# Tuning a nanobody against a Ferrimonas DUF2947 protein

The target was a DUF2947 domain-containing protein from Ferrimonas: MNYTDLDAYPFAWVFRRADLAISDEDKAQIRPLARHFAKQVWQREVSDDGAELDRLGNKDWPRRGDVWQDTVRWDDAFDSDEAELPEALSSHLVWNSETIVYICYDPEHILETRYGVFKRCWKAFLFAAEETLVVGRKRKETLWFTDETSVRRGIRP

Our starting nanobody was this: QVQLVETGGGLVQPGGSLRLSCTASGFPFSDHIMNWVRQAPGKGLEWLSSIKQAGTNKLYADSVKGRFTISRDNAKNTLYLQMNSLQPDDTAVYFCAKSTSQGDPDGFAYWGQGTQVTVSS

Let's begin with the site, numbering each chain sequentially, without an antibody scheme. The nanobody's CDR2 lay against an aromatic patch formed by target Trp74, Phe78 and Phe127, and hydrogen-bonded to target Glu148. CDR3 faced target Phe11, Trp13, Arg16 and Arg17, while the framework reached target Asp19 and Asp81.

Every structure and effect on binding here was computed rather than measured. Each mutant was built from, and compared with, the best design so far, which I'll call the reference.

## 1. p.Ser50Phe/p.Leu59Val

In CDR2, Ser50 rested on target Phe127, and Leu59 on target Leu20, Phe78 and Phe127. With both replaced, predicted affinity fell sharply. The nanobody could not be placed reliably, and either mutation might have been responsible.

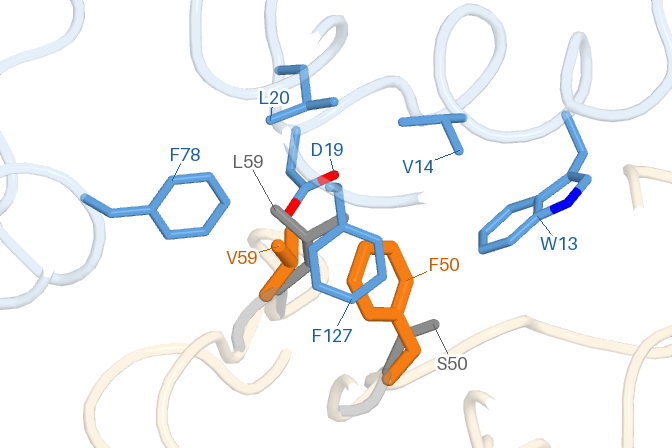
Here p.Ser50Phe/p.Leu59Val is overlaid on the reference pose, with old side chains gray, new ones orange, and target residues, including Leu20, Phe78 and Phe127, blue. Here and below, any dashes link polar atoms that lie close in one sampled model; the text counts only contacts that most of the models share.

## 2. p.Ser50Leu

Now take Ser50 alone, exchanged for leucine beside target Phe127. This was predicted to be severely damaging. No dependable pose emerged, suggesting too little room for a larger side chain.

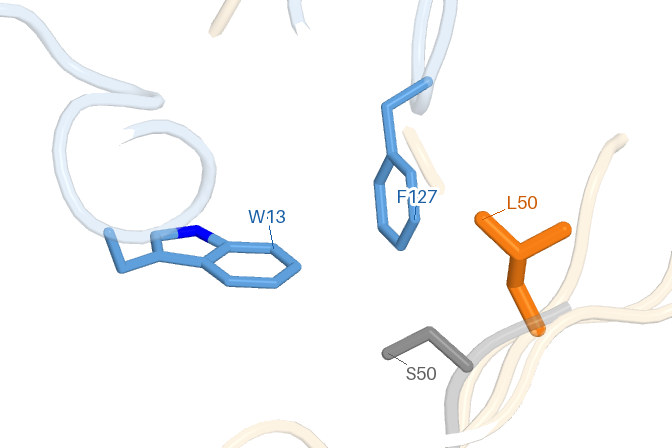
Here is p.Ser50Leu beside target Trp13 and Phe127.

## 3. p.Asp104Gln

Over in CDR3, Asp104, which only grazed target Arg16, became glutamine. Predicted affinity fell, and the pose became uncertain. So faint a contact explained little, though the negative charge may have mattered near the target's arginines.

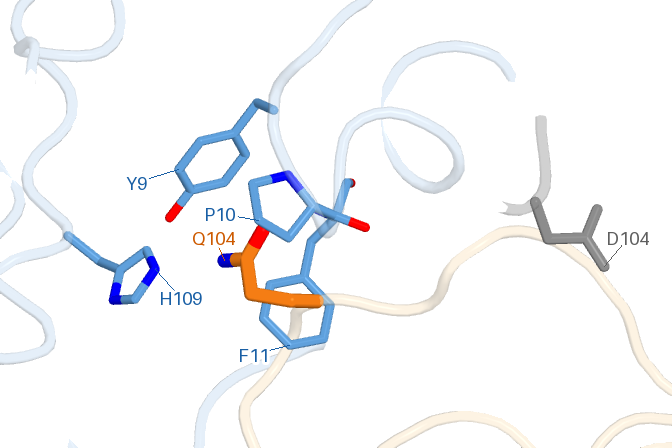
The reference pose carries p.Asp104Gln near target Tyr9, Pro10 and Phe11.

## 4. p.Asp106Tyr/p.Phe108Tyr

Tyrosines replaced Asp106, which formed a salt bridge with target Arg17, and Phe108, which brushed the same arginine. The result was a steep fall in predicted affinity, with no trustworthy pose. Losing the charge pair was a plausible cause, but was not tested separately.

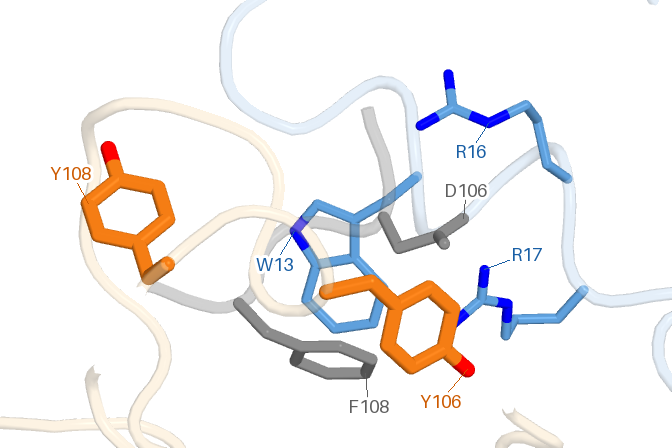
We see p.Asp106Tyr/p.Phe108Tyr on the reference pose, with target Trp13, Arg16 and Arg17.

## 5. p.Leu59Ile/p.Gly107Ala

Leu59, against target Leu20, Phe78 and Phe127, became isoleucine, while Gly107, just reaching target Trp13, became alanine. Predicted affinity rose, and this mutant became the reference.

Ile59 kept those partners and added target Arg17 and Asp19, whereas Ala107 made no consistent contact. Target Asp19 also gained a hydrogen bond with the binder's Tyr60 backbone and a salt bridge with its Lys65, although some contacts elsewhere disappeared. Isoleucine's branching may have fitted better, but alanine could also have steadied CDR3.

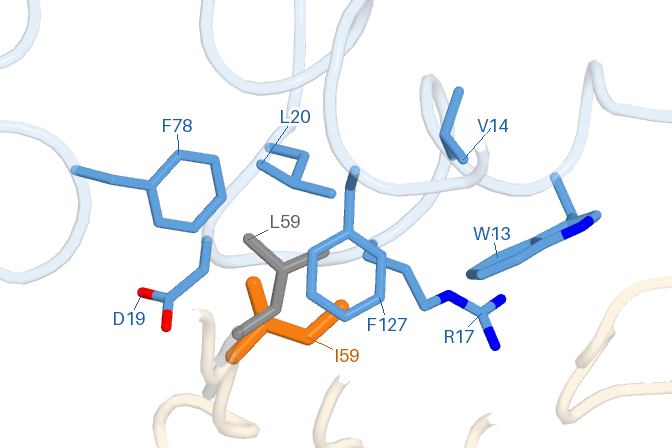
This is p.Leu59Ile among target Arg17, Asp19, Leu20, Phe78 and Phe127.

## 6. p.Ser50Gln/p.Ile59Val

Glutamine replaced Ser50 and valine replaced Ile59, both neighbours of target Phe127. The pair was predicted to be highly damaging, and the pose was unresolved. Crowding at 50, reduced packing at 59, or both could have explained it.

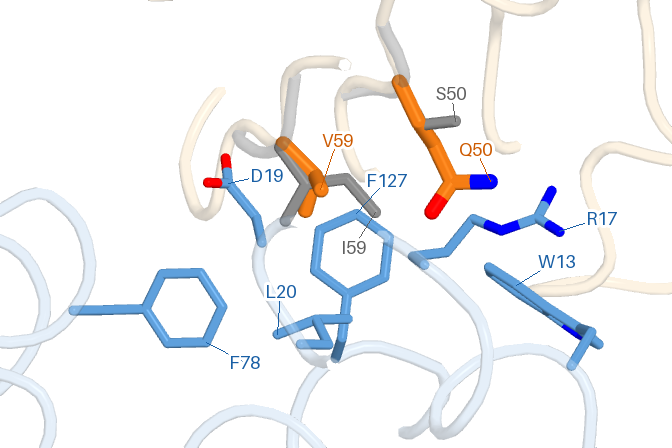
The overlay places p.Ser50Gln/p.Ile59Val on the reference pose, by target Leu20, Phe78 and Phe127.

## 7. p.Ile59Met

What about methionine for Ile59, which spanned target Arg17, Asp19, Leu20, Phe78 and Phe127? Predicted affinity fell. Met59 reached target Val14 but lost target Arg17, Asp19 and Phe78, and binder Tyr60 and Lys65 let go of that aspartate. Shape apparently mattered beyond hydrophobicity.

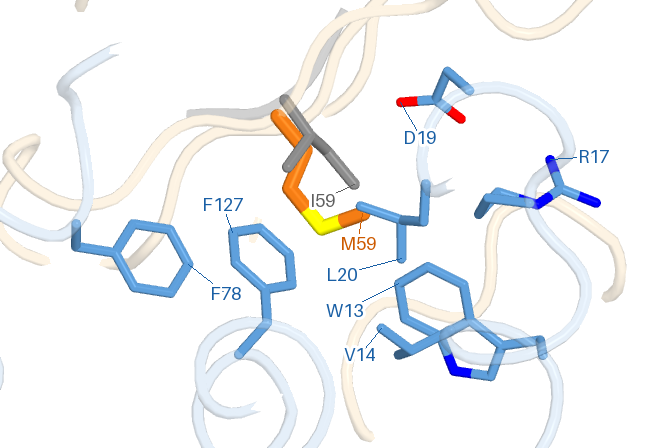
Target Val14, Asp19, Leu20, Phe78 and Phe127 surround p.Ile59Met.

## 8. p.Asp104Gly

Asp104, which now leaned on target Trp13, was cut back to glycine. Predicted affinity fell a long way, leaving no convincing pose. Besides removing charge and contact, glycine may have loosened the loop.

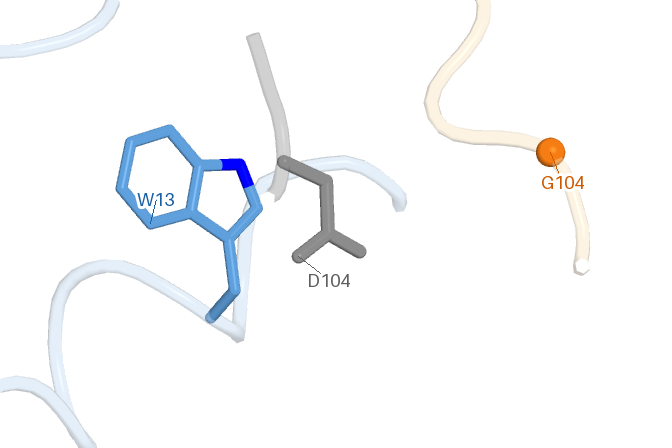
Here p.Asp104Gly is laid onto the reference pose beside target Trp13.

## 9. p.Lys58Val/p.Asp104Asn

Lys58, which held target Asp79 through a salt bridge and a backbone hydrogen bond, became valine. Asp104, against target Trp13, became asparagine. Together they were predicted to be very damaging, and the complex could not be modelled with confidence. Either lost charge might have contributed.

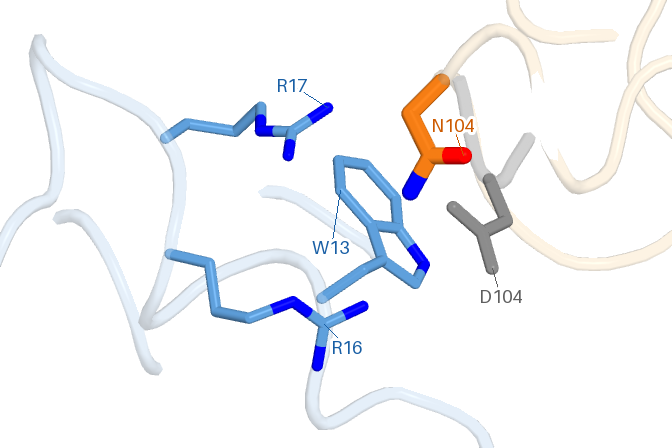
On the reference pose, p.Asp104Asn appears with target Trp13, Arg16 and Arg17.

## 10. p.Gly103Asp/p.Asp106Asn

This mutant moved a negative charge along CDR3. Gly103 had skimmed target Trp13, while Asp106 had formed salt bridges with target Arg16 and Arg17. Predicted affinity fell. Asn106 scarcely reached target Arg17, and Asp103 only brushed target Pro10 and Trp13, so the relocated charge probably could not replace those bridges.

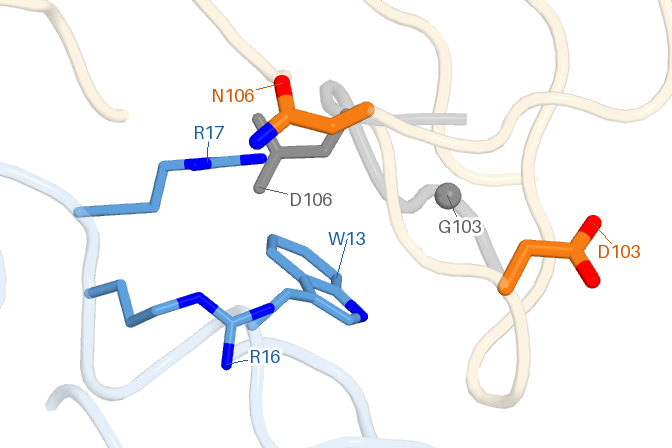
We see p.Gly103Asp/p.Asp106Asn with target Trp13, Arg16 and Arg17.

## 11. p.Asn57Leu/p.Ser99Gln

Asn57, lying on target Trp74, Phe78 and Phe127, became leucine, and Ser99, without a stable target partner, became glutamine. The combination was predicted to be advantageous, and both mutations entered the reference.

Leu57 kept the aromatic contacts, added target Asp75 and Glu148, and made a backbone hydrogen bond to that glutamate. Gln99 reached target Trp13, while several neighbouring contacts shifted. Leucine plausibly suited the aromatic patch and glutamine offered reach, but we cannot divide the credit.

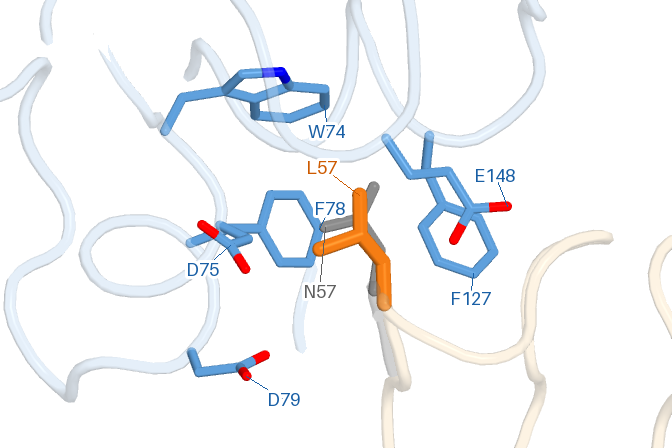
Here is p.Asn57Leu among target Trp74, Asp75, Phe78, Phe127 and Glu148.

## 12. p.Leu57Arg

Next, arginine replaced Leu57 against target Trp74, Phe78 and Phe127. Predicted affinity fell heavily, and no reliable pose remained. Burying a long, charged side chain in this patch was probably costly.

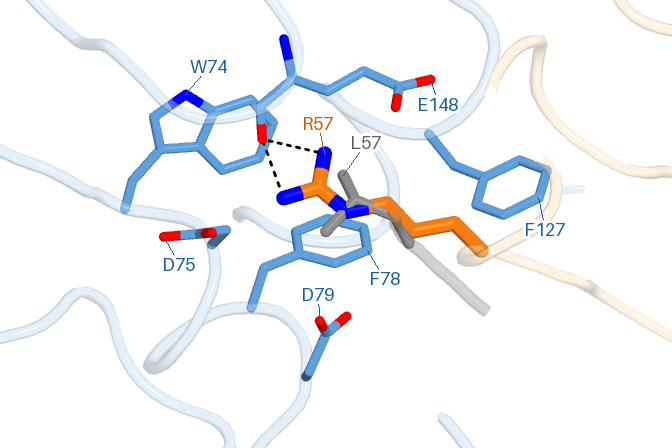
Target Trp74, Phe78 and Phe127 frame p.Leu57Arg.

## 13. p.Ser50Ile/p.Thr56Tyr

Isoleucine replaced Ser50 at target Phe127, and tyrosine replaced Thr56, which touched target Asp75 and Glu148. This was predicted to be strongly damaging, with placement uncertain. Bulk at 50 could have sufficed, so tyrosine's own effect remained unknown.

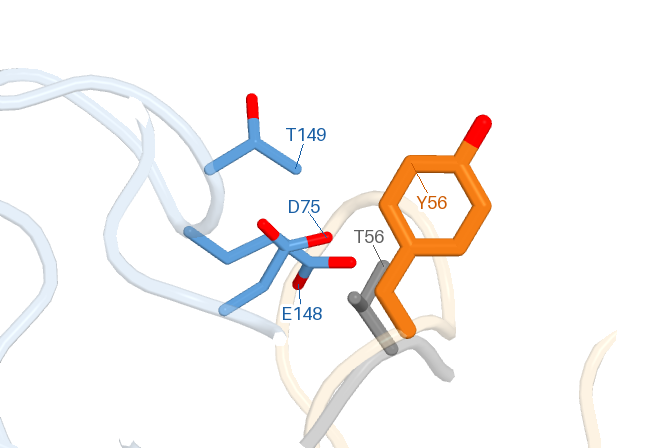
This is p.Thr56Tyr with target Asp75, Glu148 and Thr149.

## 14. p.Gly55Pro

Gly55, in glancing contact with target Glu148, became proline. There was a large fall in predicted affinity, and no clear pose. Proline restricts the backbone and lacks an amide hydrogen, so it may have disrupted the turn holding that glutamate.

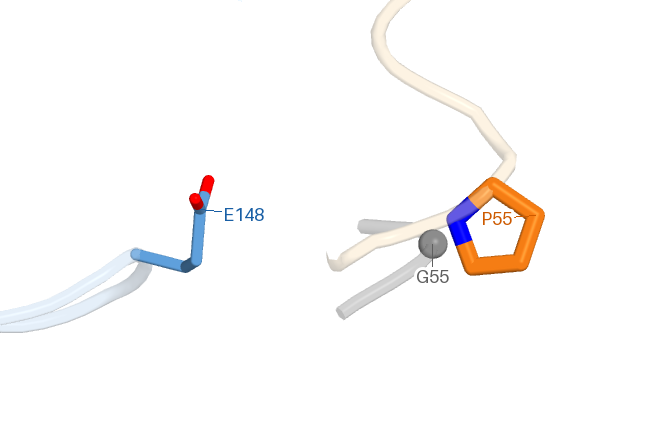
Here p.Gly55Pro sits beside target Glu148.

## 15. p.Ala54Tyr/p.Gln99Trp

Aromatics replaced Ala54, which met target Glu148 through packing and a backbone hydrogen bond, and Gln99, which rested on target Trp13. Predicted affinity fell sharply. Yet those contacts survived, and Tyr54 added target Asp147. Binder Ser101 lost target Phe11, but the contacts did not readily explain so large a drop.

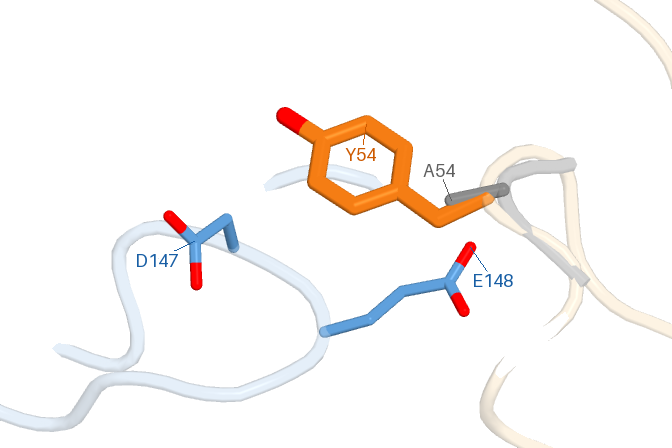
We see p.Ala54Tyr with target Asp147 and Glu148.

## 16. p.Ser50Asp/p.Ala54Leu

Ser50, against target Phe127, became aspartate, and Ala54, against target Glu148, became leucine. The pair was predicted to be severely damaging and gave no credible pose. Extra size and charge at 50 were likely unwelcome, though leucine may have contributed.

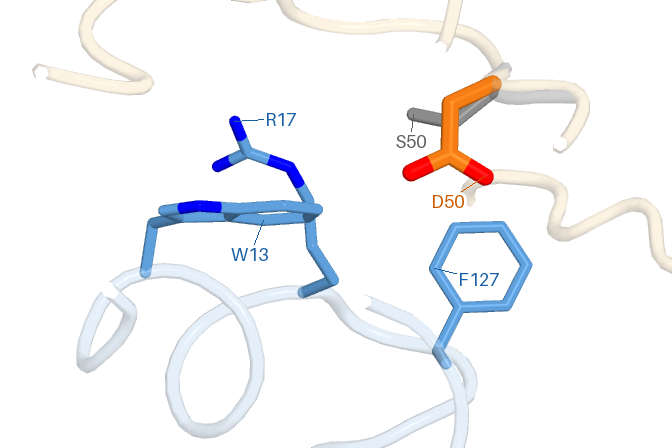
The reference pose carries p.Ser50Asp near target Trp13, Arg17 and Phe127.

## 17. p.Gly103Gln

Glutamine replaced Gly103, by now just within reach of target Pro10. Predicted affinity fell. Gln103 grazed target Trp13, and binder Gln102 picked up target Pro10, neither of which explained the loss. Perhaps the loop benefited from glycine's flexibility.

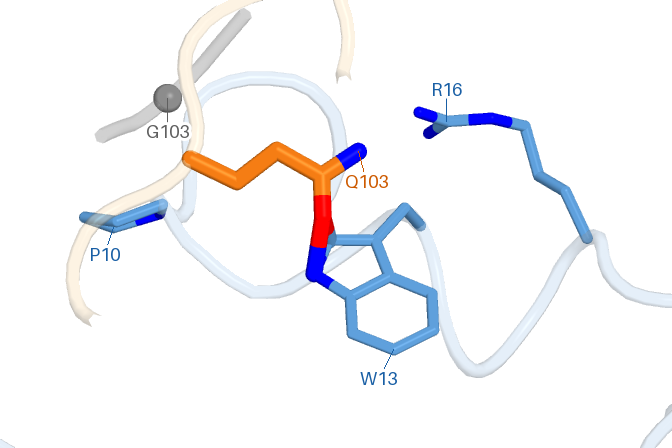
With the old binder laid onto the new pose, p.Gly103Gln appears by target Pro10, Trp13 and Arg16.

## 18. p.Thr56Ile

Isoleucine replaced Thr56, which touched target Asp75 and Glu148, its backbone hydrogen-bonding to the latter. Predicted affinity rose, and the mutation was kept. Ile56 preserved those interactions and added target Thr149. Binder Gln53 gained target Glu130, although binder Leu57 lost target Phe127. Isoleucine probably offered more packing surface while retaining threonine's branching.

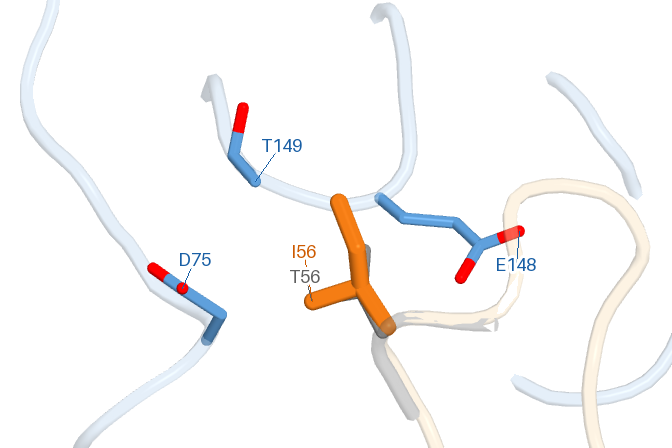
Target Asp75, Glu148 and Thr149 surround p.Thr56Ile.

## What this target wants from a binder

The best design overall was this: QVQLVETGGGLVQPGGSLRLSCTASGFPFSDHIMNWVRQAPGKGLEWLSSIKQAGILKIYADSVKGRFTISRDNAKNTLYLQMNSLQPDDTAVYFCAKQTSQGDPDAFAYWGQGTQVTVSS

It carried p.Thr56Ile/p.Asn57Leu/p.Leu59Ile/p.Ser99Gln/p.Gly107Ala, with a confidently modelled interface and predicted affinity far above the start.

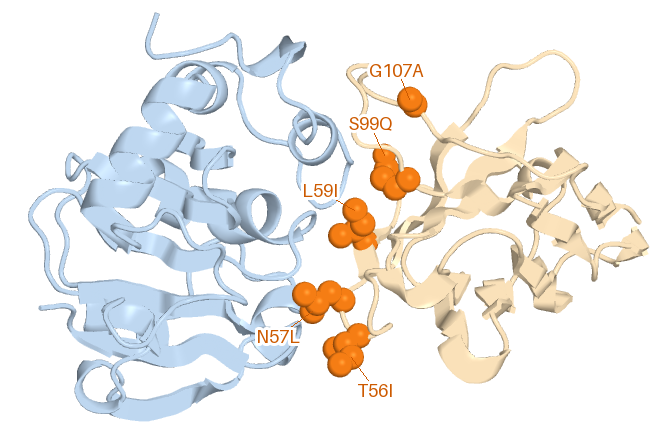
The whole final complex shows the target in pale blue, the binder in pale orange, and side chains differing from the start as orange spheres.

So what should you take away? The predictions favored branched hydrophobic side chains in CDR2: Ile56 beside target Thr149, Leu57 on target Trp74 and Phe78, and Ile59 against target Leu20, Phe78 and Phe127. Around them, the CDR2 backbone held target Glu148, binder Lys52 bonded to the target backbone, and framework Tyr60 and Lys65 engaged target Asp19.

In CDR3, they favored keeping Gly103, Asp104 and, on evidence from paired mutations, Asp106. Binder Gln99, on target Trp13, and binder Ala107 were retained without being tested alone.

Above all, the predictions favored a small serine at binder position 50. They argued against bulk there, proline at 55, arginine at 57, methionine at 59, and large aromatics at 54 and 99 together.